The target is a nitroreductase from Actinomycetota.

Target sequence: MSGVHHAVLKASGWRVAKRIGGMPVLELTTVGSRSGARRTVVLSAPIVEGERIILVASRGGADRDPAWYRNLVANPRVEVTRGRTTACMVARTANPAERAVLWDRVVAAYGGYATYQGRTEREIPLVICEPCGAGAGDPAG

Starting binder sequence: SIEERLERRMRRAVREAERLMAVMESEDLSDLPPGRRRRLVRRFYRYAGMAQRLGDILERRARAAAQ

Predicted starting complex, target first:
Amino acid sequence: MSGVHHAVLKASGWRVAKRIGGMPVLELTTVGSRSGARRTVVLSAPIVEGERIILVASRGGADRDPAWYRNLVANPRVEVTRGRTTACMVARTANPAERAVLWDRVVAAYGGYATYQGRTEREIPLVICEPCGAGAGDPAG
Amino acid sequence: SIEERLERRMRRAVREAERLMAVMESEDLSDLPPGRRRRLVRRFYRYAGMAQRLGDILERRARAAAQ
């Protein structure tokens, strides 16, 4: 029993290490609703699916949403910079059904998000970012 | 043993990467100069990359030993 238990614990640790090693980090630029000021933050993106990106408004488990989240709620058009590429994206809050499905995947990518959720009564929002649509034209328009 | 040293280094790299993620998640870094943002990202990828590489090595060694 002891050897099997150790093998399971080792394998889980290796999985954590490999997952954090694959964690994308990006820059998110949002626009302040009152000032119009552009604000850029660095965020981990636990889920990247083709052109869709999921962000977590955890603020480390603080009781208030991060400013970047409040900004994108007010102005959903954001810029995502990954490496040397900047893309226009439309950001929205995952609805309860979407959040239920995505949350498990977010935690699987990084268990620290569950720790953050445990620190606060606030339900930490998940943000779904998708490219600015074909009907909207390019970001400049 | 070698595996024990590799596992300690892996766990340390994981902890450092997690600490840097916590900094990114918990701080209002919205006005951080671009050079500072790049350095933060670079430091994260250094430890995250080390964690991933060591995890891969340890997994491969465990599989080989099981044969």

All structures and binding outcomes below came from computer prediction, not from measurement.

## Mutant 1

The starting binder, the first parent, received arginine in place of Glu25, tyrosine in place of Ser26, glutamate in place of Asp31 and serine in place of Arg37. Glu25 had hydrogen-bonded to target Ser44 and Ser58, Asp31 had formed a salt bridge with target Arg39, and Arg37 had rested on target Thr40 and Val42. Predicted binding was sharply reduced, with no reliable pose, so the parent stayed. Disturbing several contacts together may have been too much.

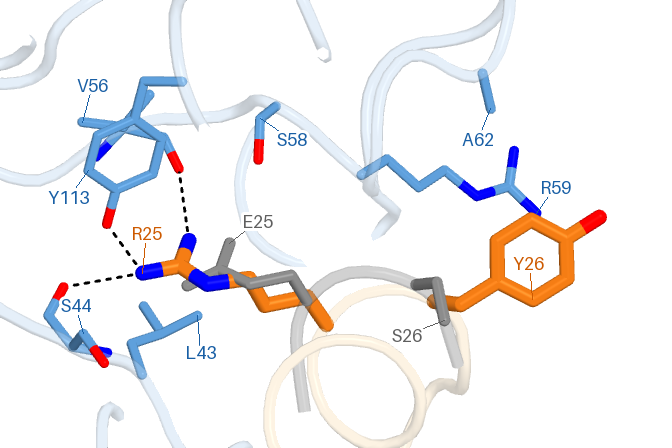
Binder Arg25 and Tyr26 near target Ser44, Ser58 and Arg59, with old side chains gray, new ones orange and target residues blue. The close-ups each come from a single predicted structure, whose polar contacts are dashed; the text follows the consensus of the predictions, so the two can differ.

## Mutant 2

The binder took tyrosine in place of Ala17, glutamate in place of Leu29, serine in place of Asp31 and methionine in place of Ala62. The old residues had touched target Ile20, Thr40 (lightly), Arg39 and Trp14, respectively. These changes were predicted to diminish binding. Tyr17 reached target Tyr110, but the lost salt bridge and Trp14 contact perhaps mattered more.

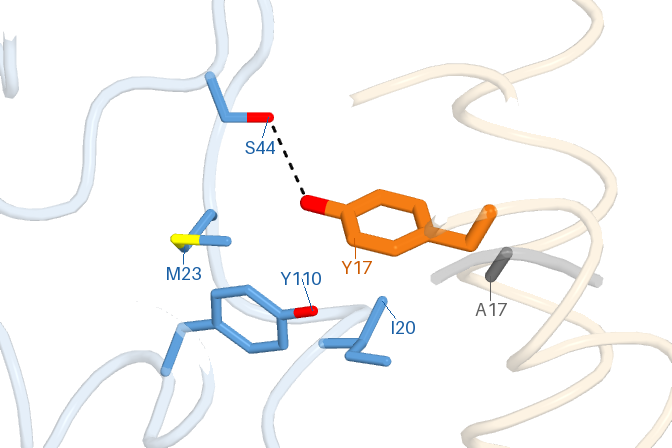
Tyrosine in place of binder Ala17, near target Ile20 and Tyr110.

## Mutant 3

This mutant had serine in place of Glu7, asparagine in place of Glu25, alanine in place of Phe44 and phenylalanine in place of Tyr45. Besides Glu25's hydrogen bonds, the changes involved Phe44's packing on target Ile20 and Val25, and Tyr45's bond to the target Val25 backbone. Predicted binding was greatly reduced, and no dependable pose emerged. Polar and nonpolar losses could both have contributed.

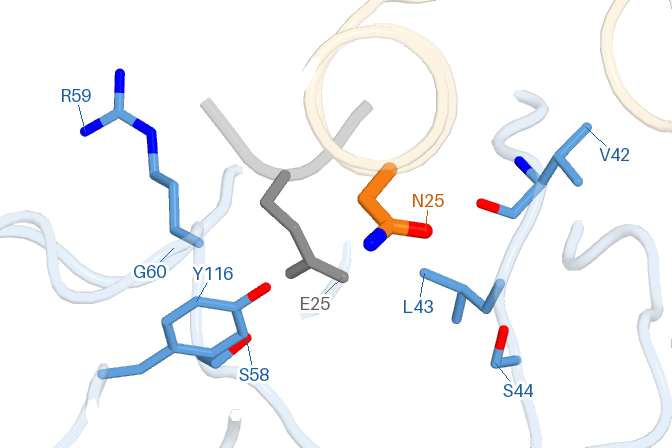
Asparagine in place of binder Glu25, near target Ser44 and Ser58.

## Mutant 4

The second helix received arginine in place of Pro34, which had no lasting target contact, and alanine in place of Gly55, which had grazed target Trp14, Ala17 and Lys18. Predicted binding was improved, and this became the parent. Ala55 packed against target Trp14 and Lys18, while Arg34 found no steady partner. Alanine may have filled a gap and stiffened the helix, though neither change was tested alone.

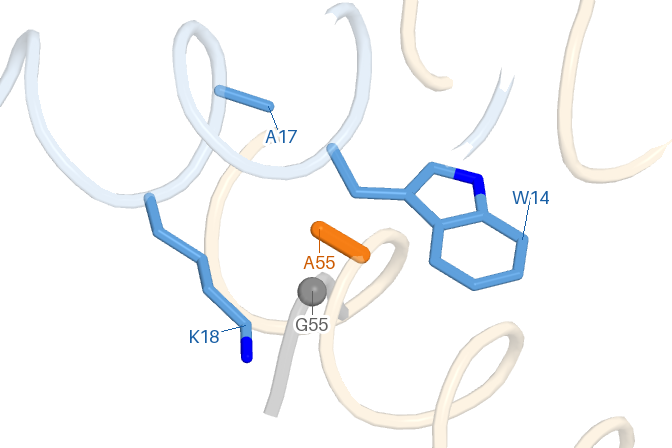
Alanine in place of binder Gly55, beside target Trp14, Ala17 and Lys18.

## Mutant 5

Leucine went in place of binder Tyr45, which had packed on target Val25 and bonded to its backbone. Predicted binding was essentially unchanged, and the parent was kept. Leu45 only brushed target Gly21, while binder Ala48 met target Ile20. The tyrosine's hydrogen bond seemed dispensable.

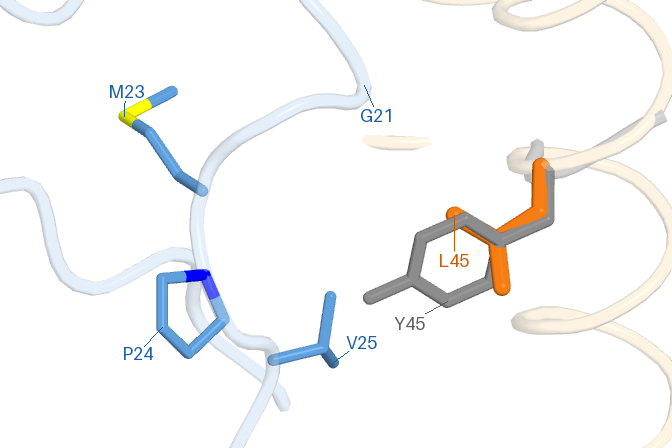
Leucine in place of binder Tyr45, near target Gly21 and Val25.

## Mutant 6

The first helix took arginine in place of Met24, which had leaned on target Val42. This left predicted binding about unchanged and was not adopted. Arg24 kept that packing and bonded to target Ser44 and the Val42 backbone. Binder Phe44 and Tyr45 lost contacts with target Val25, possibly cancelling the gain.

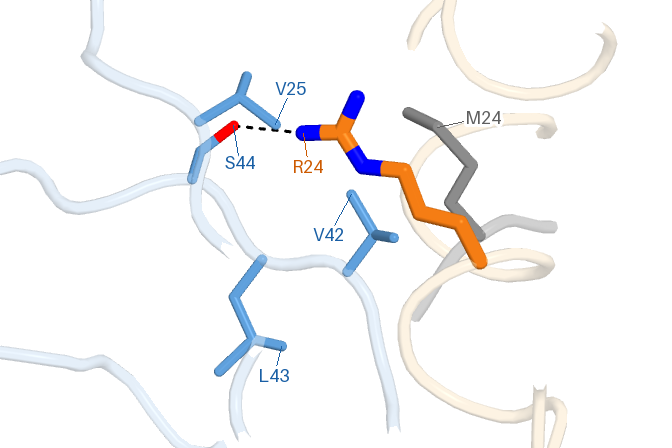
Arginine in place of binder Met24, near target Val42 and Ser44.

## Mutant 7

Glutamine was put in place of binder Glu59, which had packed on target Trp14 and formed a salt bridge with target Lys18. With predicted binding practically unchanged, the parent remained. Gln59 kept the packing and hydrogen-bonded to the lysine, suggesting that the charge was unnecessary.

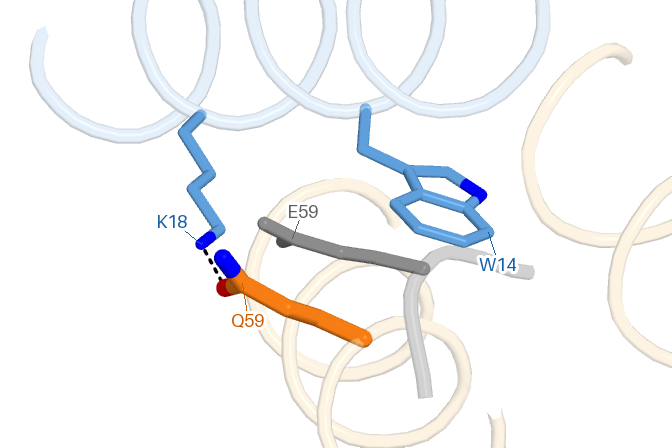
Glutamine in place of binder Glu59, beside target Trp14 and Lys18.

## Mutant 8

The first helix received phenylalanine in place of Ala22, which had no steady target contact. The change was predicted to boost binding, making this the new parent. Phe22 lay against target Arg59, and binder Glu18 and Glu25 gained hydrogen bonds to target Tyr116 and the Arg59 backbone, respectively. Aromatic rings pair well with arginine's flat, charged end, which may explain the benefit.

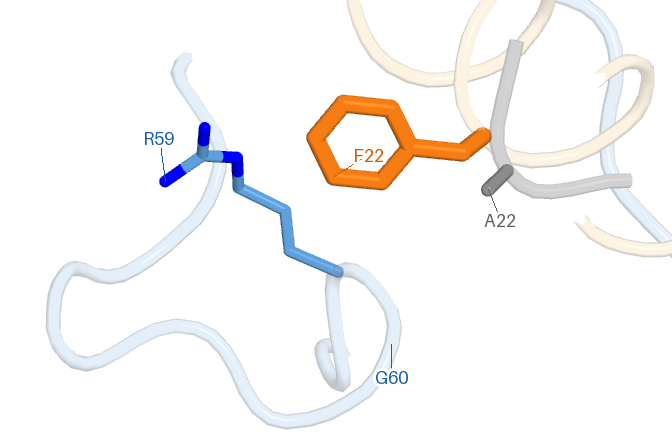
Phenylalanine in place of binder Ala22, near target Arg59 and Gly60.

## Mutant 9

Arginine in place of Met24, against target Val42, was combined with serine in place of Pro33, a loop residue without a target partner. Predicted binding was effectively unchanged, and neither was kept. Arg24 again reached target Ser44, but binder Glu18 and Glu25 lost some hydrogen bonds, an apparently even trade.

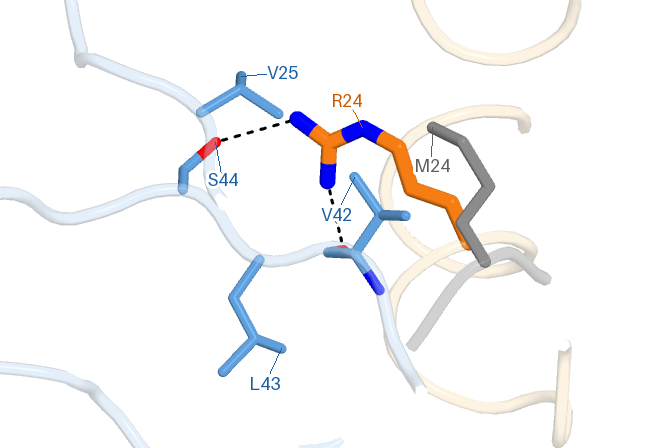
Arginine in place of binder Met24, with target Val42, Leu43 and Ser44.

## Mutant 10

The binder took tyrosine in place of Glu7, leucine in place of Met10, tryptophan in place of Ala17 and valine in place of Leu58. Ala17 had touched target Ile20, and the other three target Trp14. Together the changes were predicted to diminish binding severely. Tyr7 and Val58 now met target Leu9, and Leu10 only skimmed Trp14. Loosening the hold on that ring probably outweighed binder Trp17's added packing.

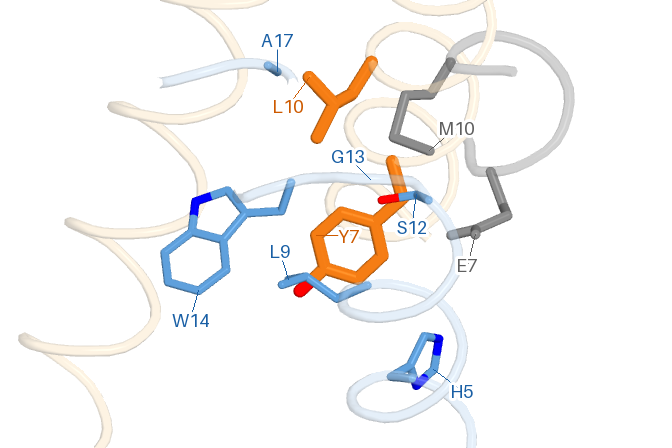
Tyrosine in place of binder Glu7 and leucine in place of Met10, near target Leu9 and Trp14.

## Mutant 11

Here tyrosine stood in place of Glu7, tyrosine in place of Val14, lysine in place of Ala17 and glutamine in place of Phe22. The old binder residues had contacted target Trp14, Ala17, Ile20 and Arg59, respectively. Predicted binding was reduced. Tyr14 found target Val16 and Lys17 bonded to target Tyr110, but these evidently did not make up for the original contacts.

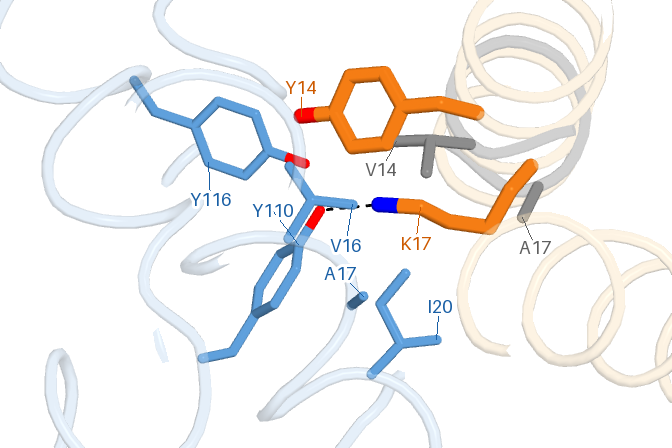
Tyrosine in place of binder Val14 and lysine in place of Ala17, near target Val16, Ile20 and Tyr110.

## Mutant 12

The changes were glycine in place of Phe22, arginine in place of Met24, serine in place of Asp28 and glutamine in place of Asp56. The old residues had met target Arg59, Val42, Arg39 and Thr40 (both through Asp28), and, faintly, Lys18. Predicted binding was strongly reduced, and the pose became uncertain. Since Arg24 had been tolerated, suspicion fell on the others, including helix-weakening glycine.

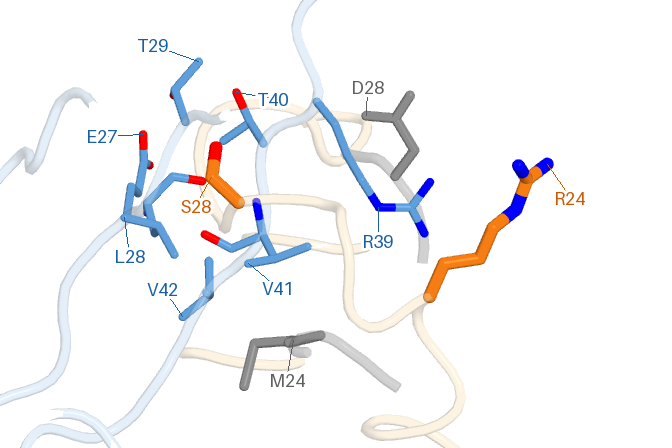
Serine in place of binder Asp28 and arginine in place of Met24, overlaid on the parent's pose near target Arg39, Thr40 and Val42.

## Mutant 13

Tyrosine went in place of binder Glu18, which had bonded to target Tyr110 and Tyr116, and glutamine in place of Ala55, which had sat against target Trp14 and Lys18. The pair was predicted to diminish binding greatly. Tyr18 bonded to target Ser44 and Gln55 to the target Gly22 backbone, but the binder shifted and its Glu7 and Met10 left Trp14. Either larger side chain might have forced the move.

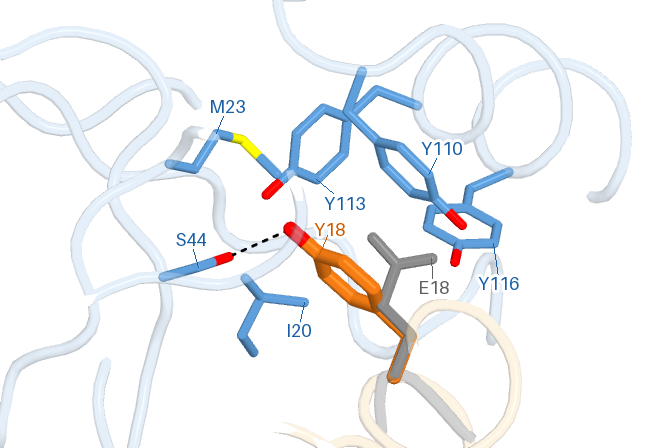
Tyrosine in place of binder Glu18, with the parent overlaid on the new pose, near target Ser44, Tyr110 and Tyr116.

## Mutant 14

Arginine in place of binder Met24, the neighbor of target Val42, was tried alone on the current parent. Predicted binding was again about unchanged, so methionine stayed. New bonds to target Val42 and Ser44 were perhaps offset by those that binder Glu18 and Glu25 lost.

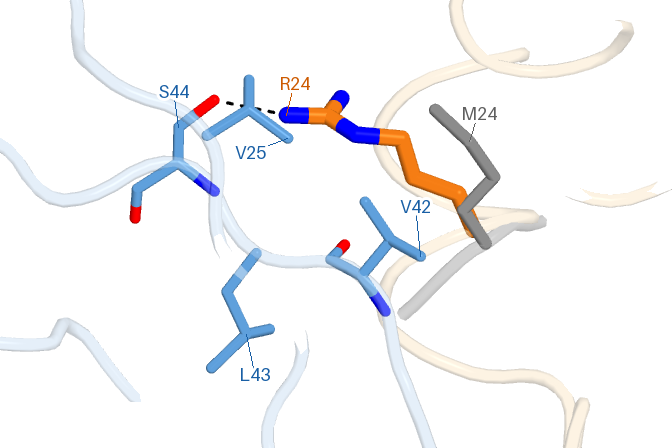
Arginine in place of binder Met24, beside target Val25, Val42 and Ser44.

## Mutant 15

Phenylalanine was placed in the second helix in place of Glu59, the partner of target Trp14 and Lys18. The parent was retained, as predicted binding was nearly unchanged. Phe59 packed on both residues and on target Ala11, so nonpolar contact apparently substituted for the salt bridge.

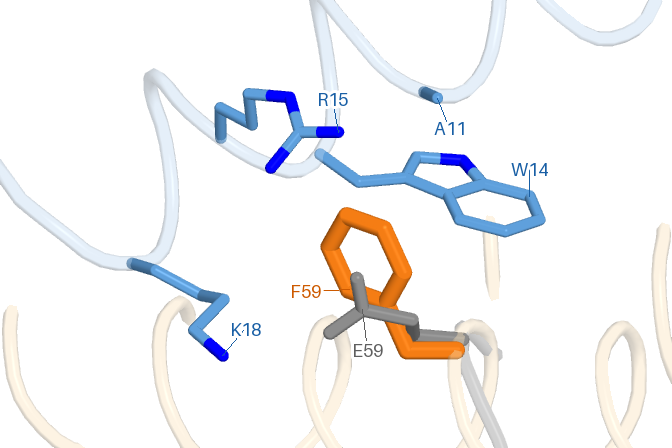
Phenylalanine in place of binder Glu59, near target Ala11, Trp14 and Lys18.

## Mutant 16

The binder received arginine in place of Val14, tyrosine in place of Asp28, histidine in place of Leu29 and tryptophan in place of Val41. Val14 had touched target Ala17, and the others the target strand from Arg39 to Val42. Predicted binding was heavily reduced, with no trustworthy pose. The bulkier residues may have crowded these surfaces.

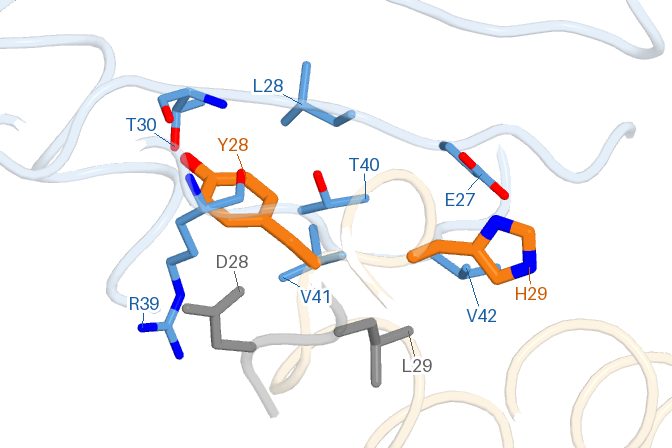
Tyrosine in place of binder Asp28 and histidine in place of Leu29, overlaid on the parent's pose along target Arg39 to Val42.

## Mutant 17

This mutant carried aspartate in place of Glu25, glycine in place of Ser26, histidine in place of Asp28 and lysine in place of Ala51. Glu25 had bonded to target Val42, Arg59 and Trp68, Ser26 and Asp28 had met target Arg39, and Ala51 had touched target Ala17. The set was predicted to diminish binding drastically, leaving the pose unresolved. Shorter reach at 25 or crowding at 51 were among the possible causes.

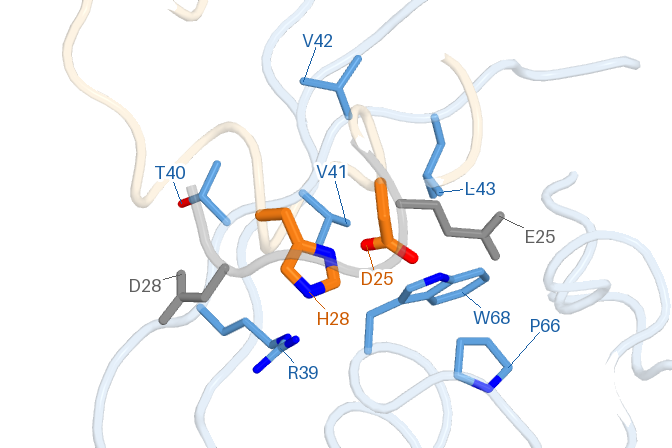
Aspartate in place of binder Glu25 and histidine in place of Asp28, overlaid on the parent's pose near target Arg39, Val42 and Trp68.

## Mutant 18

The binder took arginine in place of Met24, serine in place of Pro33, leucine in place of Tyr45 and leucine in place of Asp56. Met24 had contacted target Val42, Tyr45 target Gly21 and Val25, and Asp56, only lightly, target Lys18. Predicted binding was improved, and all four were carried forward. Arg24 bonded to target Ser44, and Leu56 packed on Lys18, plausibly along its hydrocarbon stem. The other three changes had been neutral earlier, which pointed to Leu56 or to the combination.

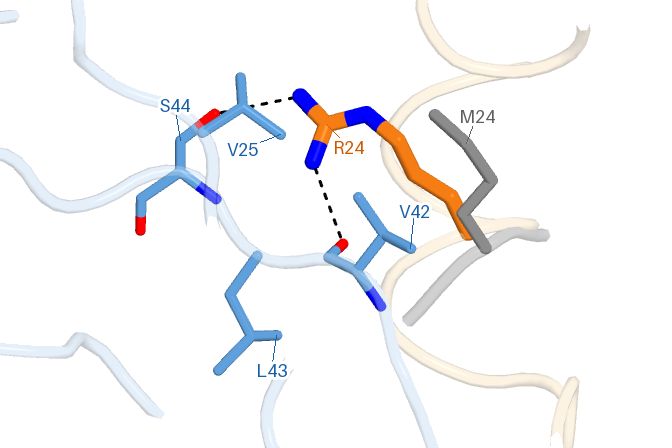
Arginine in place of binder Met24, near target Val42, Leu43 and Ser44.

## Mutant 19

Alanine went in place of binder Ser26, which had grazed target Arg39 and Arg59. Predicted binding was reduced, and serine stayed. Alanine made the same light contacts, so they did not explain the loss.

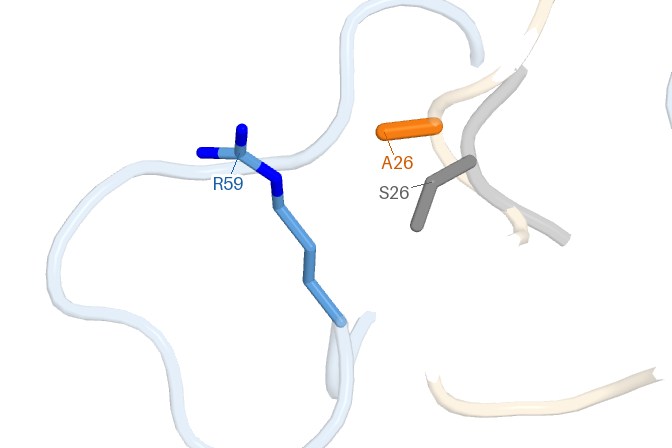
Alanine in place of binder Ser26, near target Arg59.

## What the predictions favored

Mutant 18 was the best design, with a confidently modelled interface and predicted binding greatly improved over the start.

Final binder sequence: SIEERLERRMRRAVREAERLMFVRESEDLSDLSRGRRRRLVRRFLRYAGMAQRLALILERRARAAAQ

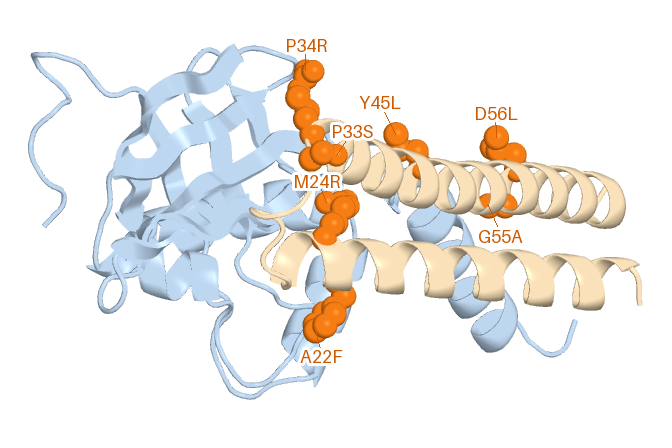
The final complex, with the target pale blue, the binder pale orange and side chains that differ from the start as orange spheres.

Around target Trp14, Ala17 and Lys18, the predictions favored close nonpolar packing from binder Met10, Val14, Ala51, Ala55, Leu56 and Leu58, with a hydrogen bond from Glu7. Binder position 59 accepted acidic, polar or aromatic side chains, and position 45 did not need tyrosine.

Elsewhere, they favored an aromatic ring at binder position 22 against target Arg59, Glu18 bonding to target Tyr110 and Tyr116, and Phe44 on target Ile20. Binder Glu25, Asp28, Leu29 and either methionine or arginine at 24 lined the target strand from Arg39 to Ser44, and serine was preferred to alanine at 26.

The predictions argued against enlarging binder Ala17, replacing Glu25 or Asp28, and loosening the packing around target Trp14, although each of these warnings came from mutants with several changes.